Scientist: The target is the toxin component of a toxin-antitoxin system from Bacteroidales: MLRDKEINKILESSSMIVCGYAFMWMEDGNIRIIGLNNPNHALVIRPNGEVLETNMDDVEVEIVIGYWTRNQKYMKEDS

The starting antibody Fv, numbered sequentially along each chain, is: VH: QVQLQQSGAELMKPGASVKISCKATGYTSTNYVFAWVKQRPGHGLEWIGEILPALGIINYNEKFKGKATFTADTSSNTAYMQLSSLTSEDSAVYYCARPDIDDPDLDYWGQGTTLTVSS VL: DIQMTQTTSSLSASLGDRVTISCRASQDIGIGLNWYQQKPDGTVKLLIYYRSNLASGVPSRFSGSGSGTDYSLTISNLEQEDIATYFCQQFMNTLDTFGGGTKLEIK

A model of the two together, with the target as the first chain:
């Protein structure tokens, strides 16, 4: 069970929130995505949508990549 | 319920400028986009660009840079597109559209504004 | 730039038919594709988002499929209200490019 402090930290470090997913730039230029309703589930992708690491299932990954693909042009850079 | 109401039809002379408006009602989000689309008779839909006023983001299709200029009035939820140096090639129906960032299964379109440019 | 091609500009079919409308991208666009319907009165609405997801309020007789560069919109059990022009749109980059459209008519 994720505590309120952990959820708040995720929200503070995120550049974009779409449909209950928080999106963050990583220092290497990749994207970390965390499900706010299930914060133990994460996805790491390249900007082009290539999956590098995840514990989400294939159905969830596909829709989350859709959220990224559609909205990435609106995401503020953190640095 | 979100509705987009566009300004009425325009009849213009070559070389003039025109400003088309798109007013959103029923919207409660602060992160919203207004997209603009051109449709000429016998042609498909052509994306002109978009404005996201809350973040100061404007994206133009390169083909329309210098032709189209986007502005917005956030207090009235109204977006504007100005078309400059009009020619007959600018005669078209112009749509505003509002994709919903938080509900990707929702996408709202205005009724269209017909622009006729004749000498 | 990504080009979107709908090679069939016009299509005629009978009520109750299954109709497939094709769209081809000049490069791999993955799930980066939407389908739109434009009625004869000019009204435009989203039908399919992210390749295969049915938009809100759209009848289940509409479906989308495809991968890579080849995409399809399928209408099963064609109805009179489906008379419209159908456009695909890619959104893999900043530019939201539309296909040329396919006009659907009922025989």

Colleague: All the structures and binding effects we discuss are computed rather than measured.

Scientist: What does the first step do, with phenylalanine in place of VL Tyr50 and glutamate in place of VL Asp96?

Colleague: Tyr50 rests against the target's Ile63, Gly66, Tyr67 and Arg70, and Asp96 forms salt bridges with its Arg70 and Lys73. The pair is predicted to improve binding and becomes the reference. The new residues keep those contacts. VH Asp102 gains a hydrogen bond to the target's Cys19 backbone, while VH Glu50 stops packing against Lys73. A less polar ring may suit this helix face, or the longer acid may reach its partners more easily.

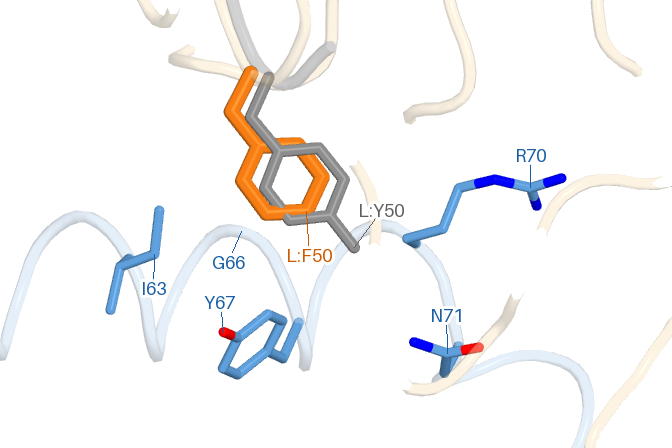
Phenylalanine in place of VL Tyr50 near Ile63, Gly66, Tyr67 and Arg70, with the old side chain gray, the new one orange and target residues blue. The close-ups each come from a single predicted structure, whose polar contacts are dashed; the discussion ignores those that don't recur across predictions.

Scientist: And isoleucine in place of VH Leu52, glutamate in place of VH Asp102 and tyrosine in place of VL Phe50?

Colleague: Leu52 touches the target's Tyr74, while Asp102 and Phe50 have the contacts just described. This variant comes out behind in the prediction and is dropped. Ile52 still meets Tyr74, but Glu102 only leans on Cys19, suggesting that the shorter acid is better placed for the hydrogen bond. Tyr50 bonds to the Gly66 backbone and leaves Ile63 and Tyr67, although the starting tyrosine reaches both.

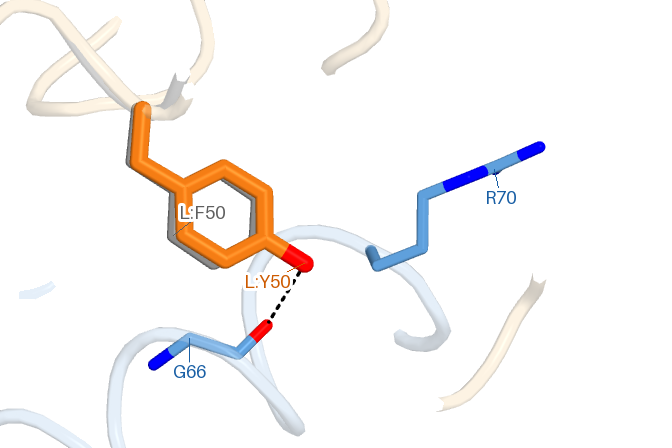
Tyrosine in place of VL Phe50 beside target Gly66 and Arg70, with the old binder laid onto the new pose.

Scientist: What about asparagine in place of VL Phe91 and glycine in place of VL Asn93?

Colleague: Phe91 lies against the target's Thr69 and Arg70, and Asn93 grazes its Lys73. The change is expected to hurt, so the reference stands. Asn91 retains only Arg70, with VL Met92 picking up Thr69, and VH Val33 loses Tyr74. A small amide probably covers the helix less well than a ring, though glycine may also loosen the loop.

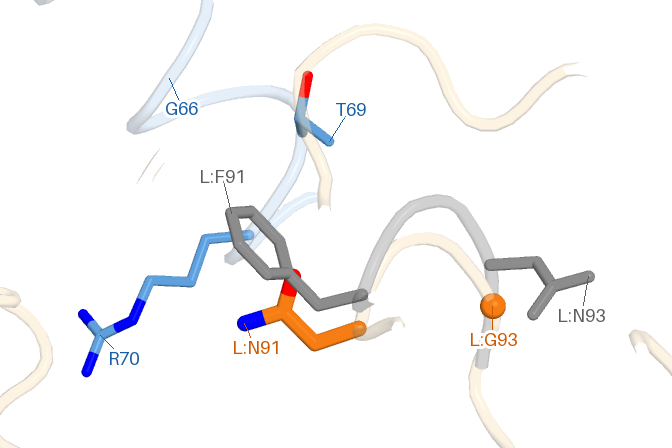
Asparagine in place of VL Phe91 and glycine in place of VL Asn93, with target Gly66, Thr69 and Arg70.

Scientist: Suppose VL takes threonine in place of Ile31, proline in place of Gly32 and glutamine in place of Asn53?

Colleague: Ile31 packs against the target's Glu62, Ile65 and Gly66, Gly32 skims its Thr69, and Asn53 has no lasting contact. This set is predicted to bind far worse and is discarded. No reliable complex emerges, so explanations are tentative: threonine offers less hydrophobic surface, and proline could distort the loop.

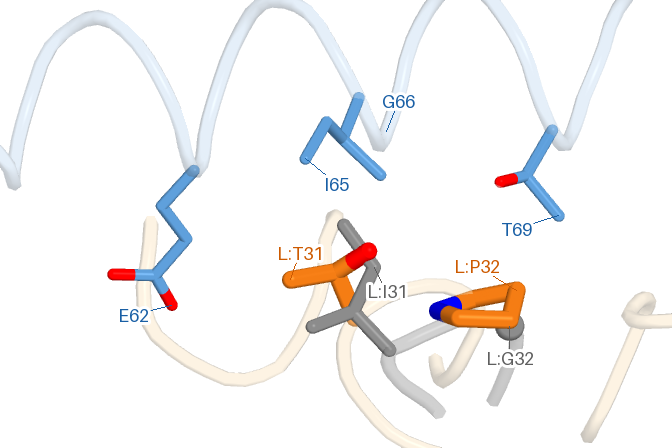
Threonine in place of VL Ile31 and proline in place of VL Gly32, near target Glu62, Ile65, Gly66 and Thr69.

Scientist: How about tyrosine in place of both VH Glu50 and VL Phe50?

Colleague: Glu50 forms a salt bridge with the target's Lys73 and both hydrogen-bonds and packs with its Tyr74. Phe50 covers the helix around Gly66. The pair is predicted to weaken binding sharply and is not kept. Its placement on the target is uncertain. Since earlier designs dock with VL Tyr50, replacing the VH acid with a bulky neutral ring is the likelier cause.

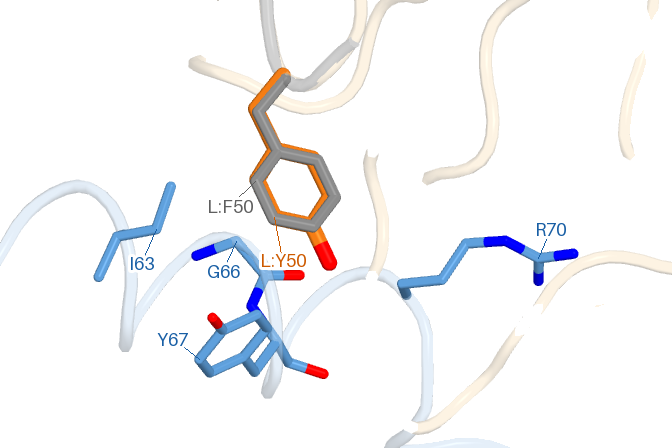
Tyrosine in place of VL Phe50 near target Ile63, Gly66, Tyr67 and Arg70, with the variant laid onto the earlier design's pose.

Scientist: What happens with isoleucine in place of VH Leu52 and leucine in place of VL Phe91?

Colleague: Leu52 meets the target's Tyr74, and Phe91 its Thr69 and Arg70. The variant comes out far behind in the prediction, without a trustworthy binding arrangement, and we set it aside. Ile52 docks in an earlier step, which casts suspicion on losing the flat ring at 91. Yet Asn91 also docks, so that alone cannot explain the size of the drop.

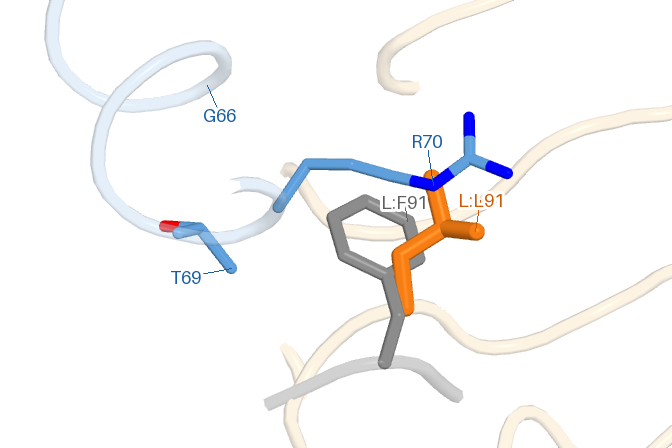
Leucine in place of VL Phe91, beside target Gly66, Thr69 and Arg70.

Scientist: And serine in place of VH Asn59, with lysine in place of VL Thr94?

Colleague: Asn59 brushes the target's Lys73 and Tyr74, while Thr94 packs against Lys73 and makes a backbone hydrogen bond with it. These substitutions are predicted to impair binding and are left behind. Ser59 has no steady partner, Lys94 keeps the packing without the bond, and VL Phe50 slips off Ile63. Setting one lysine against another may add repulsion.

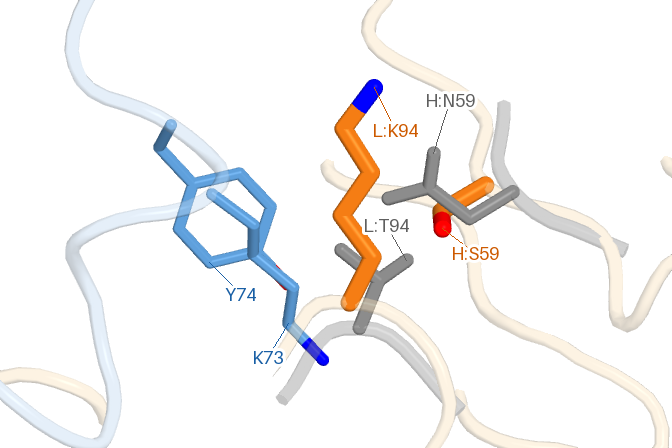
Lysine in place of VL Thr94 and serine in place of VH Asn59, near target Lys73 and Tyr74.

Scientist: What does histidine do in place of both VL Phe50 and VL Arg51?

Colleague: Phe50 spans the target's Ile63, Gly66, Tyr67 and Arg70, and Arg51 forms a salt bridge with its Glu62. This is expected to hurt badly, so the reference is unchanged. His50 reaches only Gly66 and Tyr67, and His51 offers Glu62 just a hydrogen bond. VH Ile101 also loses the target's Val18, and VH Asp102 its bond to Cys19. Smaller, mostly neutral histidine plausibly supplies neither the hydrophobic cover nor the charge.

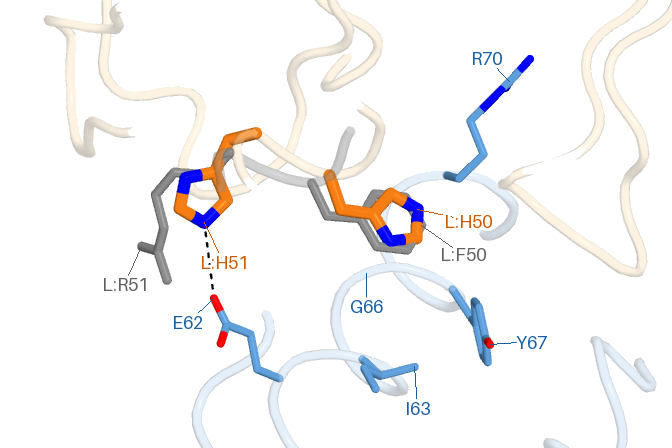
Histidine in place of VL Phe50 and VL Arg51, with target Glu62, Ile63, Gly66, Tyr67 and Arg70.

Scientist: Next, leucine in place of VH Ile101 and aspartate in place of VL Thr94?

Colleague: Ile101 touches the target's Val18, and Thr94 holds its Lys73. Predicted binding is about the same, and neither substitution is adopted. Leu101 trades Val18 for Arg70, Asn71 and Tyr74, while Asp94 only grazes Lys73 despite their opposite charges. A gain at one site may offset a loss at the other.

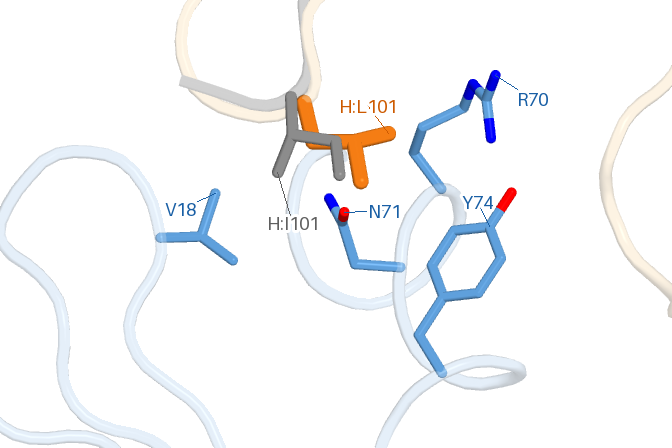
Leucine in place of VH Ile101, among target Val18, Arg70, Asn71 and Tyr74.

Scientist: What about tryptophan in place of VH Glu50 and isoleucine in place of VH Asp102?

Colleague: Glu50 engages the target's Lys73 and Tyr74, and Asp102 bonds to its Cys19 backbone. The variant is predicted to bind much worse and is rejected. It has no dependable docked structure. Neither new side chain can reproduce the acid's polar bonds, and with the tyrosine result this suggests that large aromatics suit VH position 50 poorly.

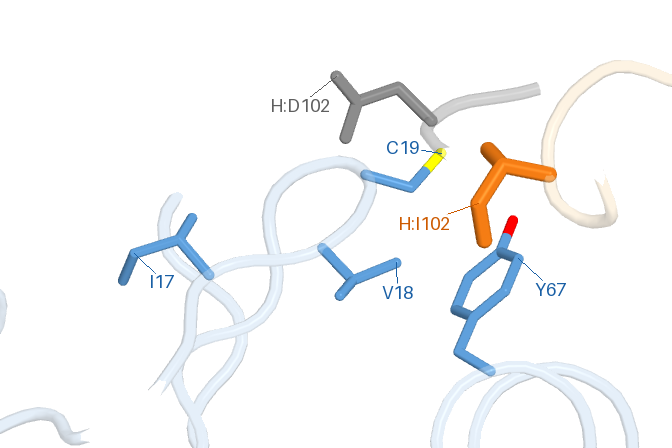
Isoleucine in place of VH Asp102 near target Ile17, Val18, Cys19 and Tyr67, with the variant laid onto the earlier design's pose.

Scientist: Suppose VH takes proline in place of Val33, threonine in place of Ile57 and serine in place of Pro104?

Colleague: Val33 and Ile57 press on the target's Tyr74, and Pro104 on its Tyr67. Together these are predicted to weaken binding, so we keep the reference. Pro33 and Thr57 still reach Tyr74, but Ser104 only skims Cys19, Tyr67 and Arg70. VH Ile101 loses Val18, and VH Asp102 its bond to Cys19. Pro104 may brace this loop as well as pack.

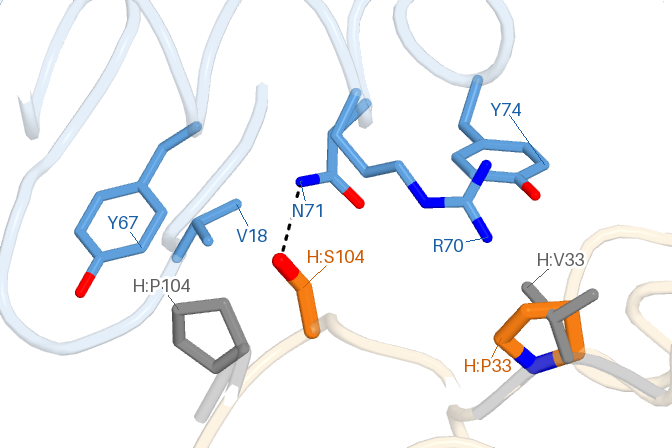
Serine in place of VH Pro104 and proline in place of VH Val33 near target Val18, Tyr67, Arg70 and Tyr74, with the old binder laid onto the new pose.

Scientist: And phenylalanine in place of VH Leu52, histidine in place of VH Pro99 and phenylalanine in place of VL Met92?

Colleague: Leu52 touches the target's Tyr74. Pro99 just reaches its Arg70, and Met92 lightly contacts its Asn48, Thr69 and Gln72. The combination comes out ahead in the prediction and becomes the reference. Phe52 stays on Tyr74, His99 packs and hydrogen-bonds with Arg70, and Phe92 remains peripheral. VH Ile101 adds contacts with Asn71 and Tyr74. Closer packing around this helix probably helps, but no substitution can be singled out.

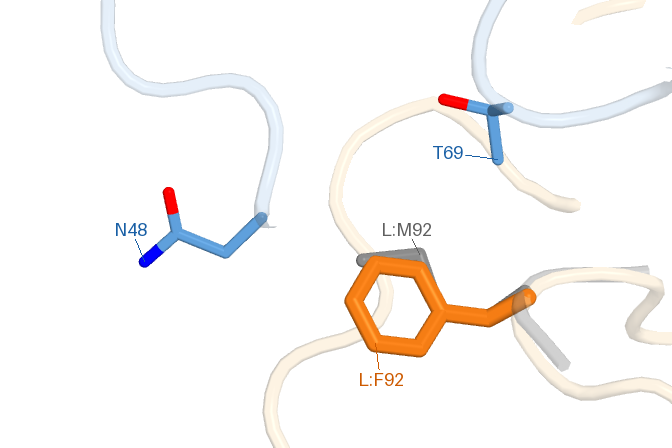
Phenylalanine in place of VL Met92, beside target Asn48 and Thr69.

Scientist: What follows from arginine in place of VH His99 and valine in place of VL Ile31?

Colleague: His99 bonds to the target's Arg70, and Ile31 contacts its Glu62, Ile65 and Gly66. The pair is expected to help and is carried forward as the reference. Arg99 packs against Arg70 and hydrogen-bonds to Asn71 and Tyr74, while Val31 keeps only Ile65. The new bonds may outweigh the closeness of two positive charges, perhaps eased by VL Glu96 pairing with Arg70. Valine's share is unknown.

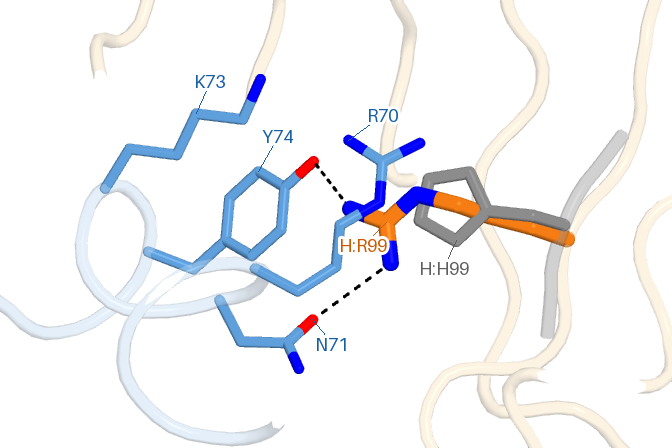
Arginine in place of VH His99, with target Arg70, Asn71, Lys73 and Tyr74.

Scientist: How about tyrosine in place of VH Val33, tryptophan in place of VH Ile57 and tryptophan in place of VL Tyr49?

Colleague: Val33 and Ile57 flank the target's Tyr74, and framework residue Tyr49 grazes its Ile63. The set is predicted to impair binding severely and is dropped. No convincing complex forms in the model. With VH Phe52 already beside Tyr74, more large rings may overcrowd the site.

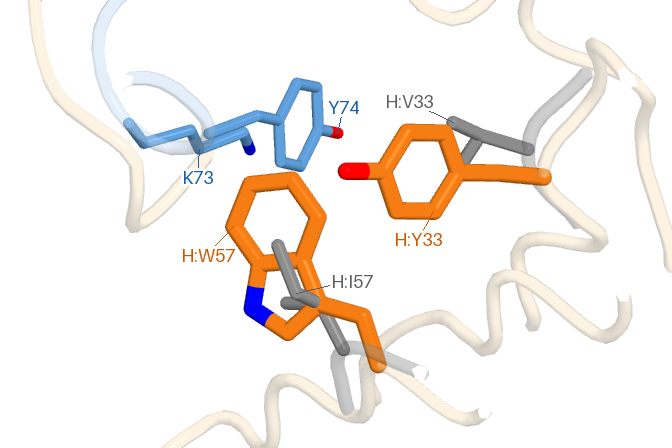
Tryptophan in place of VH Ile57 and tyrosine in place of VH Val33 near target Lys73 and Tyr74, with the variant laid onto the earlier design's pose.

Scientist: And glycine in place of VH Asn59, with tryptophan in place of VL Phe91?

Colleague: Asn59 lightly touches the target's Lys73 and Tyr74, and Phe91 sits on its Thr69 and Arg70. This variant is predicted to bind far worse, so the reference holds. Its docking is too uncertain to yield contacts. Variants with smaller and larger residues at 91 all fall behind, suggesting a close fit for phenylalanine, although each carries another substitution.

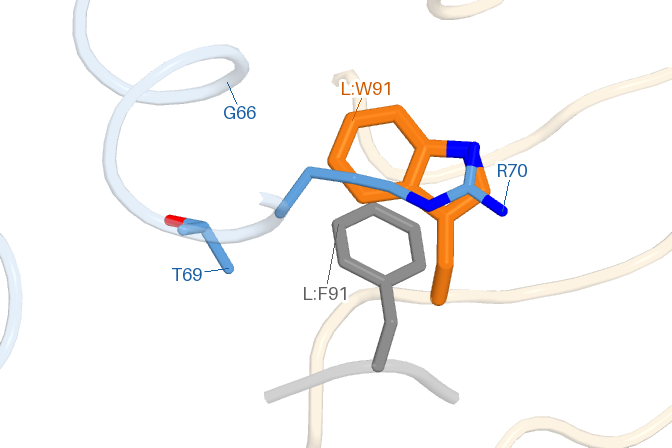
Tryptophan in place of VL Phe91, near target Gly66, Thr69 and Arg70.

Scientist: Which design is best overall?

Colleague: The current reference, with VH Phe52 and Arg99 and VL Val31, Phe50, Phe92 and Glu96. It is predicted to bind far better than the start, with a confidently modelled interface: VH: QVQLQQSGAELMKPGASVKISCKATGYTSTNYVFAWVKQRPGHGLEWIGEIFPALGIINYNEKFKGKATFTADTSSNTAYMQLSSLTSEDSAVYYCARRDIDDPDLDYWGQGTTLTVSS VL: DIQMTQTTSSLSASLGDRVTISCRASQDIGVGLNWYQQKPDGTVKLLIYFRSNLASGVPSRFSGSGSGTDYSLTISNLEQEDIATYFCQQFFNTLETFGGGTKLEIK

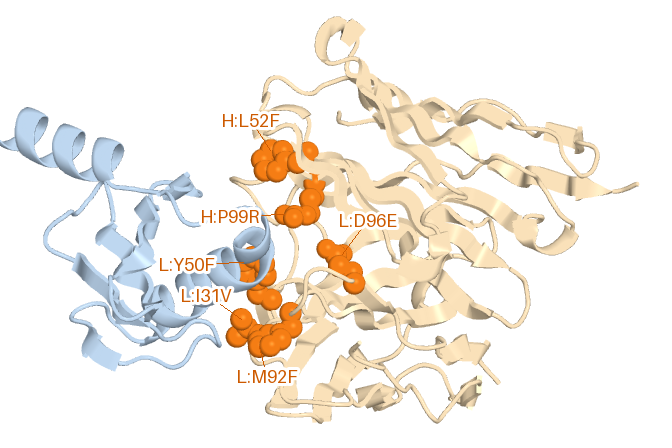
The final complex, with the target pale blue, the binder pale orange and side chains that differ from the start as orange spheres.

Scientist: So what does this target want from a binder?

Colleague: The predictions favor close coverage of its helical surface from Glu62 to Tyr74, though the grouped substitutions leave individual preferences as inferences. Phenylalanines at VL 50 and 91 cover the stretch from Ile63 to Arg70, and a small hydrophobic residue at VL 31 meets Ile65. The target's Tyr74 suits compact hydrophobic side chains at VH 33 and 57, a ring at VH 52, and hydrogen bonds from VH Glu50 and Arg99.

The favored charges are acids at VH 50 for Lys73 and VL 96 for Arg70 and Lys73, plus arginine at VL 51 for Glu62. Around the edges, VH Ile101, Asp102 and Pro104 hold the target's Val18, Cys19 and Tyr67, while VL Phe92 and Thr94 make backbone hydrogen bonds with its Gln72 and Lys73.

The predictions argue against trading away those salt bridges, replacing VL Phe91, setting a lysine against Lys73, putting proline at VL 32, or crowding Tyr74 with large aromatics at VH 33, 50 and 57.